User: How can a small protein grip a galectin site made largely of exposed strands, where backbone groups, oily side chains and charges lie side by side?

The target is a galectin from Unidentata: MDPVLGSALIDPWTRFHAKPMNGLVATDFVLMHGDTVQVKGRISPDAKDFVVHLGRDRDNLILHFNARFDYQTDENTILNTIVCNSLQDSVWGKEQRITDFPFEQGAKVQLSFIFLSAEIKVKLAEGHEFTFPNRLGLKTISYIKVEGDFRIRALKFL

The starting design is a 75-residue minibinder: EEDEEDEDEDELLVVELGRIRGIRIRLYDEDADDPSPDPESPNFKGYTVTLTPPDDALDEDEEYRYRVPLTRRRQ

The predicted pose of the binder on its target:
């Protein structure tokens, strides 16, 4: 009568979710002009892309930072391009593309985002940096998202 | 910090707040089929951590280096 060895009452979220969480959203902090946020982690070995967002909230981003390794839509070409933009009231601005691409799939990286009054300075590696204008005129940053083929290891405020 | 055996710390997030007075961090698996993987949804069912340093501990103390698990279970 009893097929008694059931283990079917296992909540999949609590028992089978062994994959490390790779998405992060941080809020309720205040980054001021002159402050830095530093993101450390490892790019996945087969990474296609990853994203870092900085801003006031999900609809207002001073910086959308997108590192694209293999951002394929119609071919197998390796892109290796950084695409940055702003988002203001959910409306994208004009893209800025940086082709000086110091990232490798599988590598550990440290990204530094220095928040200045007129711009964000982005430091990727020794000798690899660029700036992105503060188009929204934000005086503070209170929103960070890190997502994609990137295993975050550290979030440091300096 | 000299003992940096990274194999077990691959499942940890290190957070250093510096001068930040508090932060709310939501961690999620963006590939999950759970109906609310969105960290900004009211139905978010992922992992939320709030870090607030103690009032008298604002200097460069190692105790302000928070270690946040990136997975709930490990075998």
């Amino acid at each position: 009568m009893d097929p008694v060895l059931g283990s079917a009452l296992i909540d999949p979220w609590t028992r089978f979710h062994a994959k490390p969480m790779n998405g992060l959203v941080a809020t309720d902090f205040v980054l001021m002009h002159g402050d830095t946020v530093q993101v450390k982690g490892r790019i996945s070995p087969d990474a296609k892309d990853f994203v870092v967002h900085l801003g006031r909230d999900r609809d207002n981003l001073i910086l959308h930072f997108n590192a694209r390794f293999d951002y394929q839509t119609d071919e197998n070409t390796i892109l290796n391009t950084i695409v940055c933009n702003s988002l203001q009231d959910s409306v994208w601005g004009k893209e800025q593309r940086i082709t000086d691409f110091p990232f490798e799939q599988g590598a550990k990286v440290q990204l530094s985002f220095i928040f200045l009054s007129a711009e964000i300075k982005v430091k990727l590696a020794e000798g690899h940096e660029f700036t992105f204008p503060n188009r929204l005129g934000l005086k503070t940053i209170s929103y960070i998202k890190v997502e994609g083929d990137f295993r975050i290891r550290a979030l440091k405020f300096l | 910090e000299e003992d940096e055996e990274d194999e077990d710390e691959d499942e940890l997030l290190v957070v250093e707040l510096g001068r930040i007075r508090g932060i709310r961090i939501r961690l999620y698996d963006e590939d999950a089929d759970d109906p609310s993987p969105d960290p900004e949804s009211p139905n978010f069912k992922g992992y939320t951590v709030t870090l607030t340093p103690p009032d008298d501990a604002l200097d460069e103390d190692e105790e302000y280096r928070y270690r946040v698990p990136l997975t709930r279970r490990r075998q």

Model: It has to replace the water around polar groups with suitable partners while covering the oily ones. Here binder strand 1 pairs with target Arg153 to Phe157, and strand 2 with target Asn22 to Thr27. All structures are computed, as is every verdict on whether binding rises, falls or holds. Each design is compared with the incumbent, the best so far.

User: What does Pro35→Tyr do in a binder loop?

Model: Predicted affinity is about the same. Proline has no steady contact, whereas tyrosine hydrogen-bonds to target Glu147. However, binder Asp38 loses its salt bridge to target Arg58, and nearby packing loosens, so gains and losses may cancel. The starting design remains the incumbent.

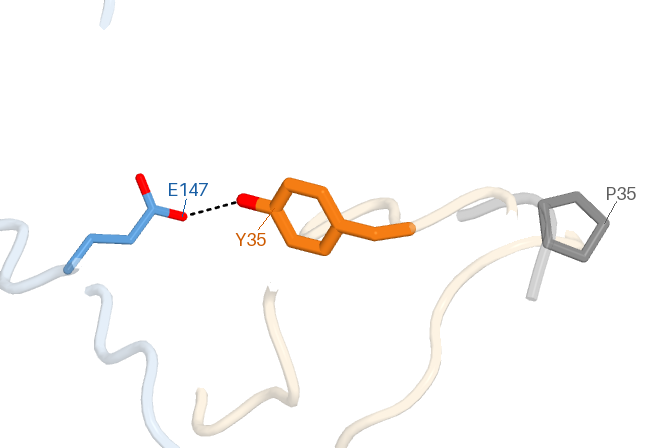
Pro35→Tyr near target Glu147, with the old binder overlaid on the new pose; old side chains are gray, new ones orange and target residues blue. Throughout, dashed lines are the polar contacts of just the one model drawn; a bond that most other predictions lack is treated as absent in the text.

User: And the loop mutations Gly18→Met and Leu70→Lys?

Model: Predicted affinity decreases sharply, and both are discarded. Gly18 only grazes target Phe157, while methionine packs on target Pro12 in a shifted pose. Lys70 loses leucine's backbone hydrogen bond to target Met21, and the binder's salt bridges to target Lys19 disappear. Either mutation could be responsible.

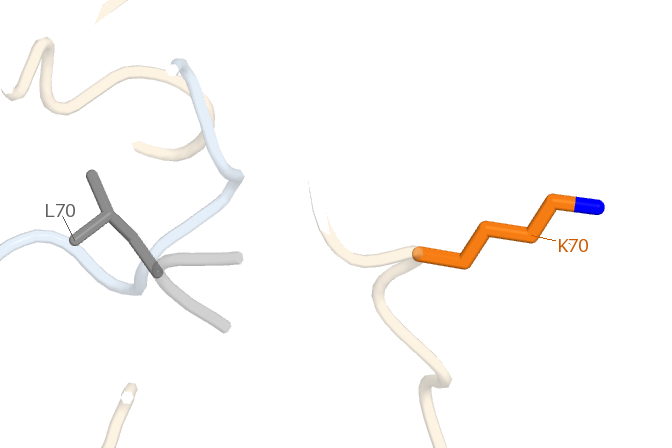
Leu70→Lys, with the old binder overlaid on the new pose and no target residue close enough to draw.

User: What about Tyr28→Phe in strand 2, with Glu40→Asn in a loop?

Model: The design ranks about level, so the incumbent stays. Phenylalanine keeps the backbone bonds to target Asn22 and Gly23, but loses packing on target Val25 and, lacking a hydroxyl, the bond to target Glu147. Asn40 gives up glutamate's contacts with target Arg58 and Tyr143. These polar contacts seem dispensable, perhaps because water competes for them.

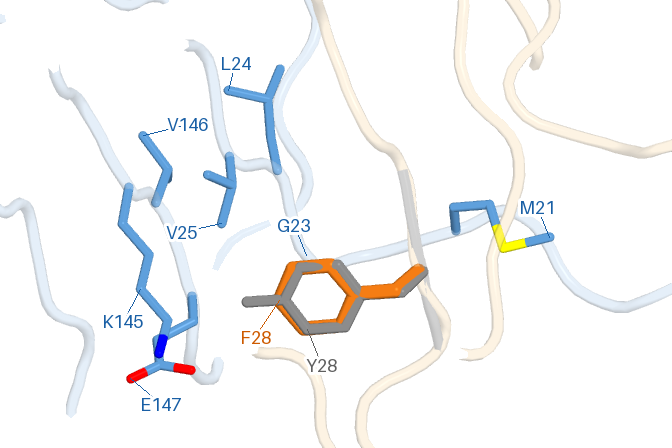
Tyr28→Phe beside target Gly23, Leu24, Val25 and Glu147.

User: How do the loop mutations Ile20→Phe and Thr71→Ser fare?

Model: The pair is predicted to weaken binding and is dropped. Ile20 packs on target Phe29 and Phe157; the larger ring keeps Phe157 but trades Phe29 for target Leu31 and Asp35. Serine, lacking threonine's methyl, only brushes target Pro20, and binder Glu40 loses its polar contacts. Poorer fit at either position could explain the decline.

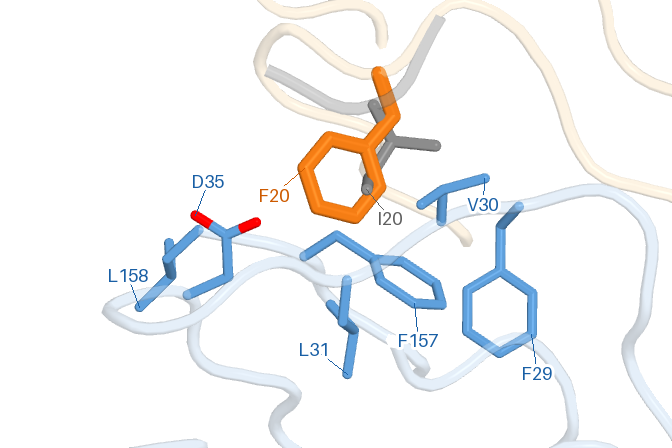
Ile20→Phe among target Phe29, Leu31, Asp35 and Phe157.

User: What follows from Ile23→Leu in strand 2 and Tyr47→Gln in strand 3?

Model: Predicted affinity holds steady, and neither is kept. Leucine loses isoleucine's contact with target Ala26 but still covers target Phe29 and Phe157. Glutamine packs on target Met21 as tyrosine does. The aromatic patch apparently accepts either branched side chain at 23.

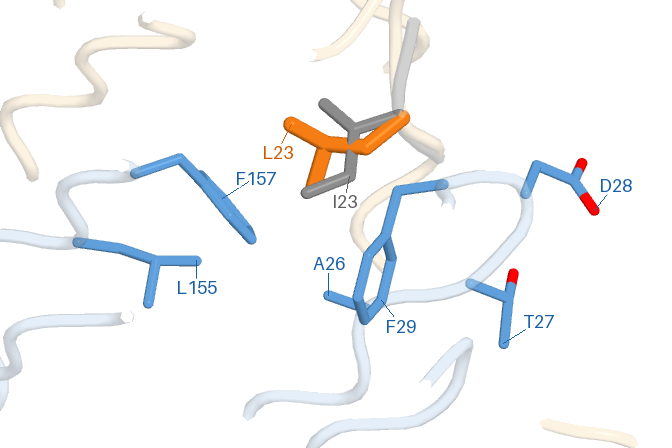
Ile23→Leu near target Ala26, Phe29 and Phe157.

User: And Arg26→Leu, also in strand 2?

Model: The ranking barely moves, leaving the incumbent in place. Both residues bond through their backbone to target Val25, and leucine also packs on it. Meanwhile, binder Pro39 leaves Val25 and Asp38 loses its salt bridge to target Arg58, so leucine may simply exchange one contact for others.

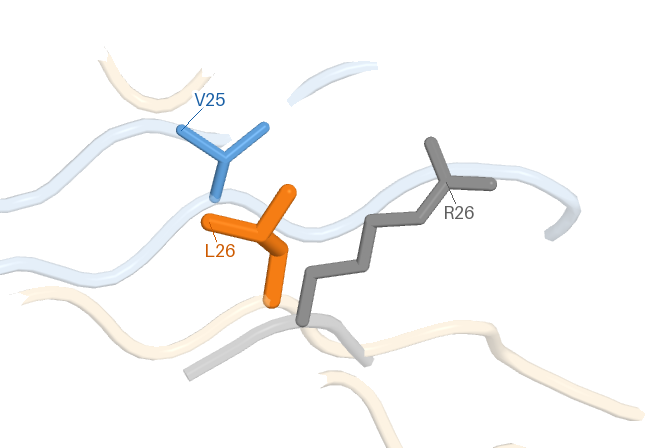
Arg26→Leu beside target Val25.

User: What about Thr71→Gln and Arg73→Leu in the binder's tail?

Model: Predicted affinity is essentially unchanged, and neither carries forward. Glutamine packs on target Pro20 like threonine, while position 73 has no steady contact before or after. Binder Asp29 loses its salt bridge to target Lys19 without evident cost.

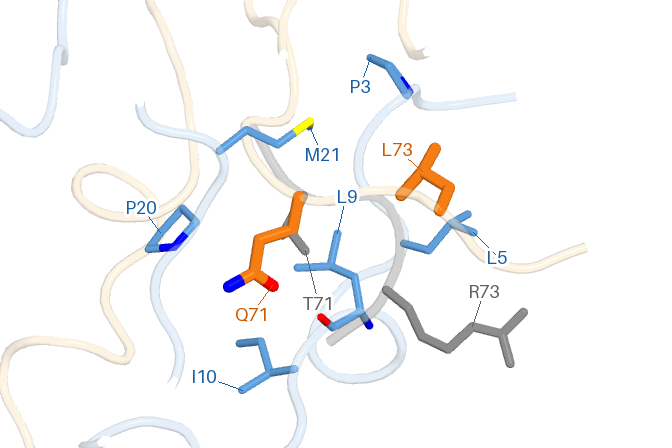
Thr71→Gln and Arg73→Leu, with the old binder overlaid on the new pose and target Pro20 and Met21 among the residues drawn.

User: How does Leu17→Asp in strand 1 turn out?

Model: It ranks far worse and is rejected. Leucine packs on target Phe157, but the aspartate variant has no reliable predicted pose, so its contacts are unknown. A plausible reason is the cost of stripping water from a carboxylate beside an oily surface.

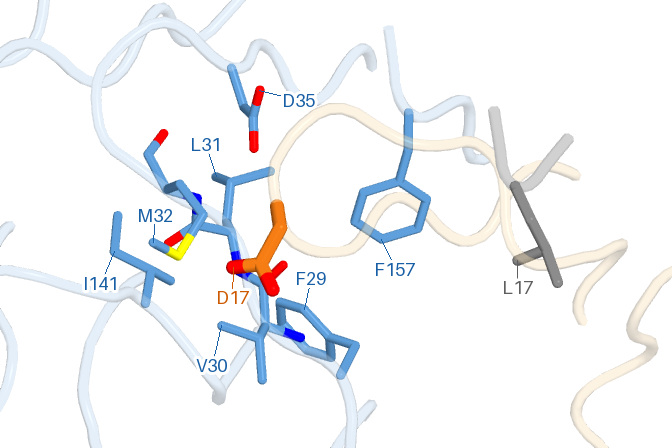
Leu17→Asp overlaid on the earlier pose, near target Phe29, Leu31, Asp35 and Phe157.

User: Suppose Arg26→Leu is combined with Glu40→Tyr?

Model: Predicted affinity stays about level, as does the incumbent's standing. Leu26 again adds packing on target Val25 while binder Pro39 loses it. Tyr40 replaces none of glutamate's contacts, though binder Ser36 now hydrogen-bonds to target Arg58. The loop seems able to rearrange at little cost.

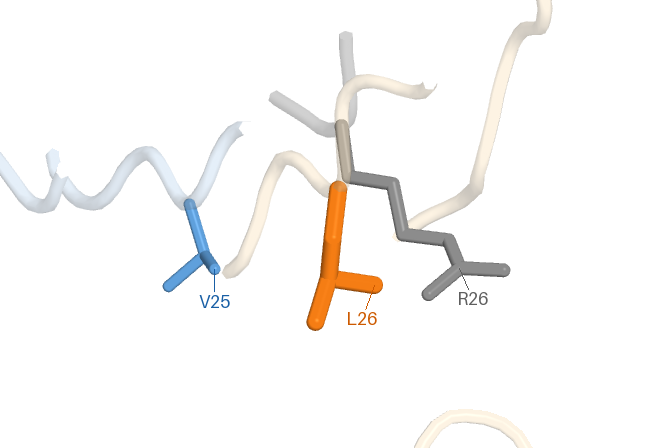
Arg26→Leu next to target Val25.

User: What about Glu16→Gln in strand 1, with Glu40→Gln?

Model: The design ranks about the same and is not adopted. Gln16 keeps the backbone bonds to target Leu155 and Phe157 and the packing on target Lys156, losing only the salt bridge to that lysine. Gln40 lets go of target Arg58 and Tyr143. Neither negative charge appears necessary.

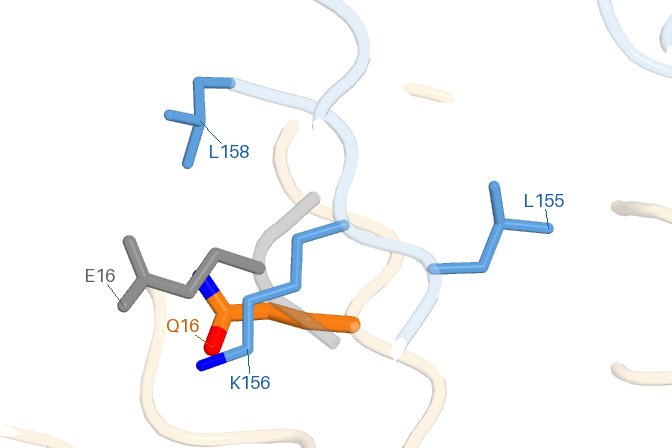
Glu16→Gln beside target Leu155, Lys156 and Leu158.

User: And Ile25→Tyr in strand 2?

Model: Predicted affinity is much lower, so isoleucine stays. It packs on target Leu24, whereas tyrosine yields no trustworthy model of the complex. The long ring and its hydroxyl may not fit where the strands pair, though that is only an inference.

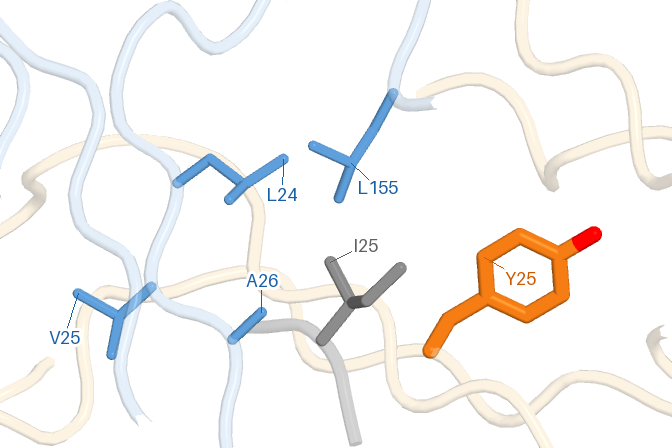
Ile25→Tyr overlaid on the earlier pose, near target Leu24, Val25, Ala26 and Leu155.

User: What do Arg26→Ala and the loop mutation Pro37→Asp do?

Model: Predicted affinity increases, making this the new incumbent. Alanine preserves the backbone bond to target Val25. Where proline has no steady contact, Asp37 packs on Val25 and forms salt bridges with target Arg58 and Lys145. A carboxylate suits that basic pair, and removing arginine may give it room, but the mutations' separate shares are unknown.

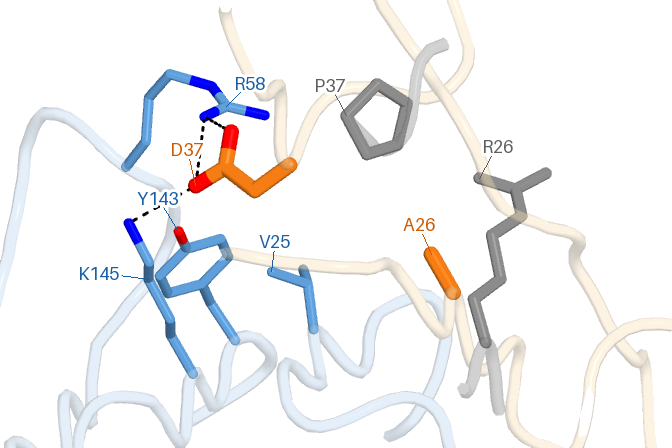
Arg26→Ala and Pro37→Asp with target Val25, Arg58, Tyr143 and Lys145.

User: What about Leu12→Arg in strand 1?

Model: Predicted affinity hardly changes, and Leu12 stays. The pose shifts, but both side chains merely skim target Arg153. In this arrangement, position 12 seems too peripheral for its charge to matter.

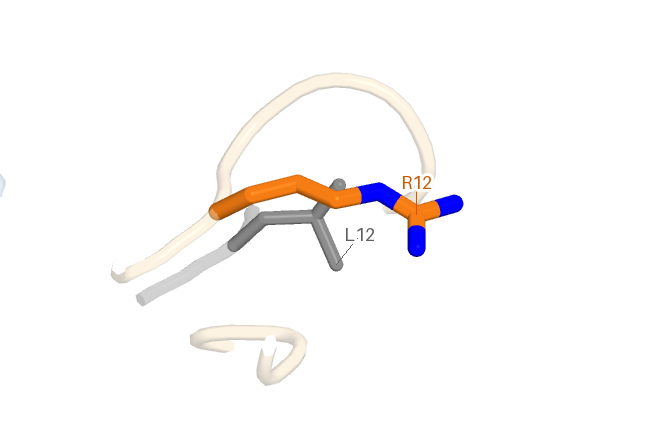
Leu12→Arg, with no target residue close enough to draw.

User: And Thr50→Asp in strand 3, with Arg72→Leu in the tail?

Model: The design ranks level with the incumbent, which remains. Thr50 has no steady contact, while aspartate comes near the like charge of target Asp28. Leu72 packs on target Met21, which arginine hardly reaches. The pose shifts and binder Leu17 leaves target Phe157, so added packing may be offset by these drawbacks.

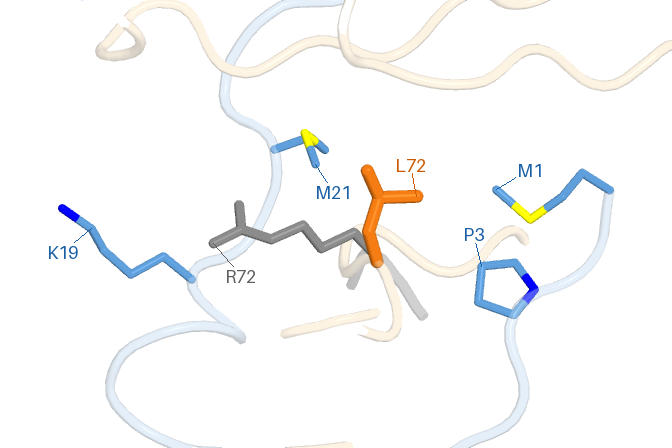
Arg72→Leu near target Met1, Pro3, Lys19 and Met21.

User: How do the loop mutations Glu30→Ala and Pro35→Tyr fare together?

Model: They are predicted to strengthen binding, and both enter the incumbent. Glu30 sits near the like charge of target Glu147; alanine removes that charge while keeping the backbone bond to target Asn22. Tyr35, unlike proline, hydrogen-bonds to Glu147 and packs against it, and binder Tyr28 also gains packing there. Tyr35 alone makes no difference in the starting design, so relief of repulsion may contribute, but the background has also changed and Ala30 is not tested alone.

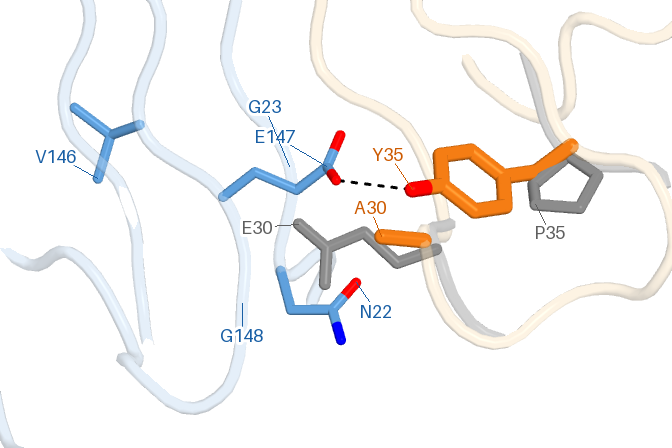
Glu30→Ala and Pro35→Tyr around target Asn22, Gly23 and Glu147.

User: What does Thr71→Ile do in the tail?

Model: Predicted affinity is about the same, so threonine stays. Isoleucine extends the packing from target Pro20 to target Ala18 and Lys19, while binder Arg19 loses a salt bridge to target Asp35. Broader coverage of this loop brings no evident net benefit.

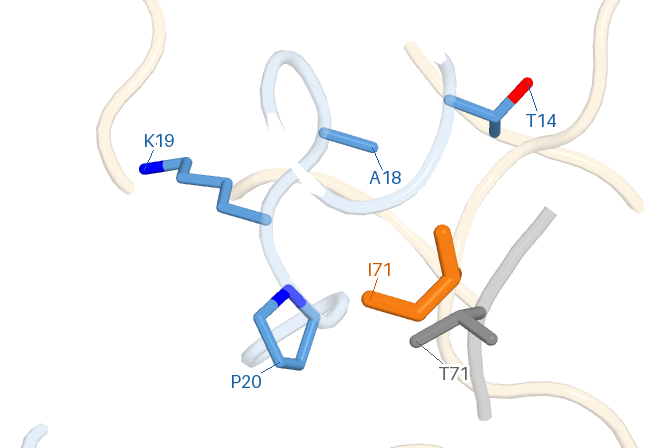
Thr71→Ile beside target Ala18, Lys19 and Pro20.

User: What about Ala26→Gln, with Lys45→Tyr in a loop?

Model: The design ranks worse and is set aside. Gln26 keeps the backbone bond to target Val25, and Tyr45, like lysine, only grazes target Met21. Binder Asp37 loses packing on target Lys145, and binder Tyr35 on target Glu147. Glutamine might crowd that loop, which the earlier tolerance of leucine, without Asp37, does not rule out. Tyr45 could equally be responsible.

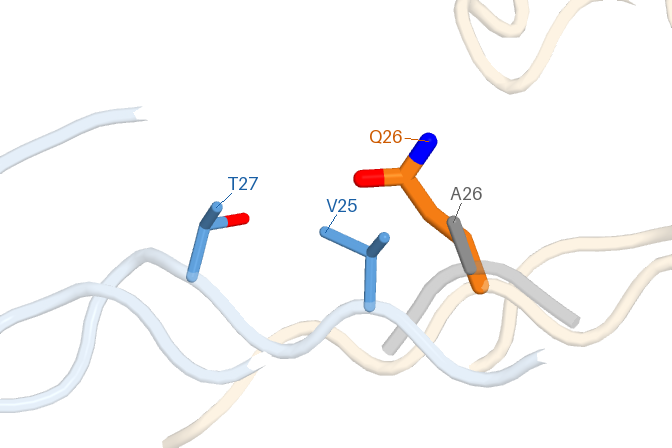
Ala26→Gln near target Val25 and Thr27.

User: And Glu16→Phe in strand 1?

Model: Predicted affinity is higher, and this becomes the incumbent. Glutamate makes backbone bonds to target Leu155 and Phe157 and a salt bridge to target Lys156; phenylalanine instead packs on Phe157. The pose shifts, with the strand slipping by about one residue: binder Leu12 takes over Leu13's packing, and binder Val15 inherits position 16's backbone bonds. Since glutamine at 16 is neutral, the gain probably reflects aromatic packing and the new alignment more than charge removal.

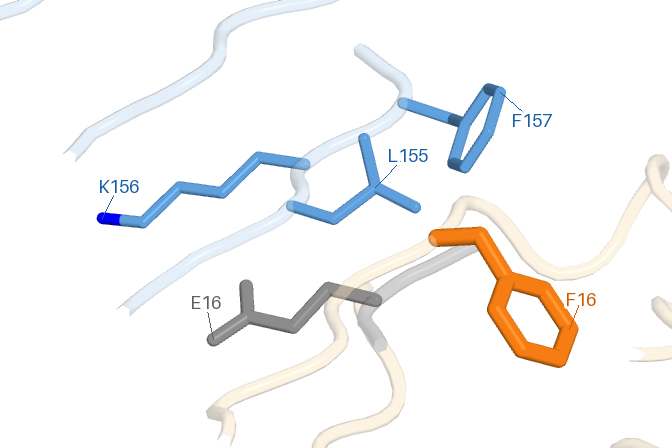
Glu16→Phe near target Leu155, Lys156 and Phe157.

User: Which design is best overall?

Model: The one carrying Glu16→Phe, Arg26→Ala, Glu30→Ala, Pro35→Tyr and Pro37→Asp. It ranks far better than the start, with a confidently predicted interface.

Its sequence is: EEDEEDEDEDELLVVFLGRIRGIRIALYDADADDYSDDPESPNFKGYTVTLTPPDDALDEDEEYRYRVPLTRRRQ

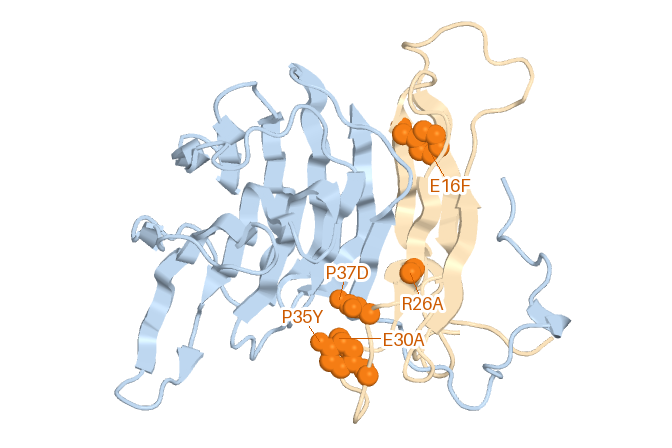
The final complex, with the target pale blue, the binder pale orange and side chains that differ from the start as orange spheres.

User: What does this target want from a binder?

Model: The predictions favor backbone pairing along both target strands, through binder residues 13, 15 and 17 and residues 24, 26 and 28, supported by hydrophobic side chains. Binder Phe16, Ile20 and Ile23 cover target Phe157, with the isoleucines also reaching target Phe29. Binder Leu12 covers target Ile152 to Ala154, Leu17 meets target Leu158, and Ile25 and Leu27 rest on target Leu24.

They also favor two pairings: small Ala26 with acidic Asp37, which faces target Arg58 and Lys145, and uncharged Ala30 with Tyr35, beside target Glu147. Positions 40 and 73 appear forgiving.

The clearest things to avoid, as modelled in the starting design, are aspartate at 17 and tyrosine at 25. The combinations Met18 with Lys70, Phe20 with Ser71, and Gln26 with Tyr45 are also disfavored, although no single member can be blamed.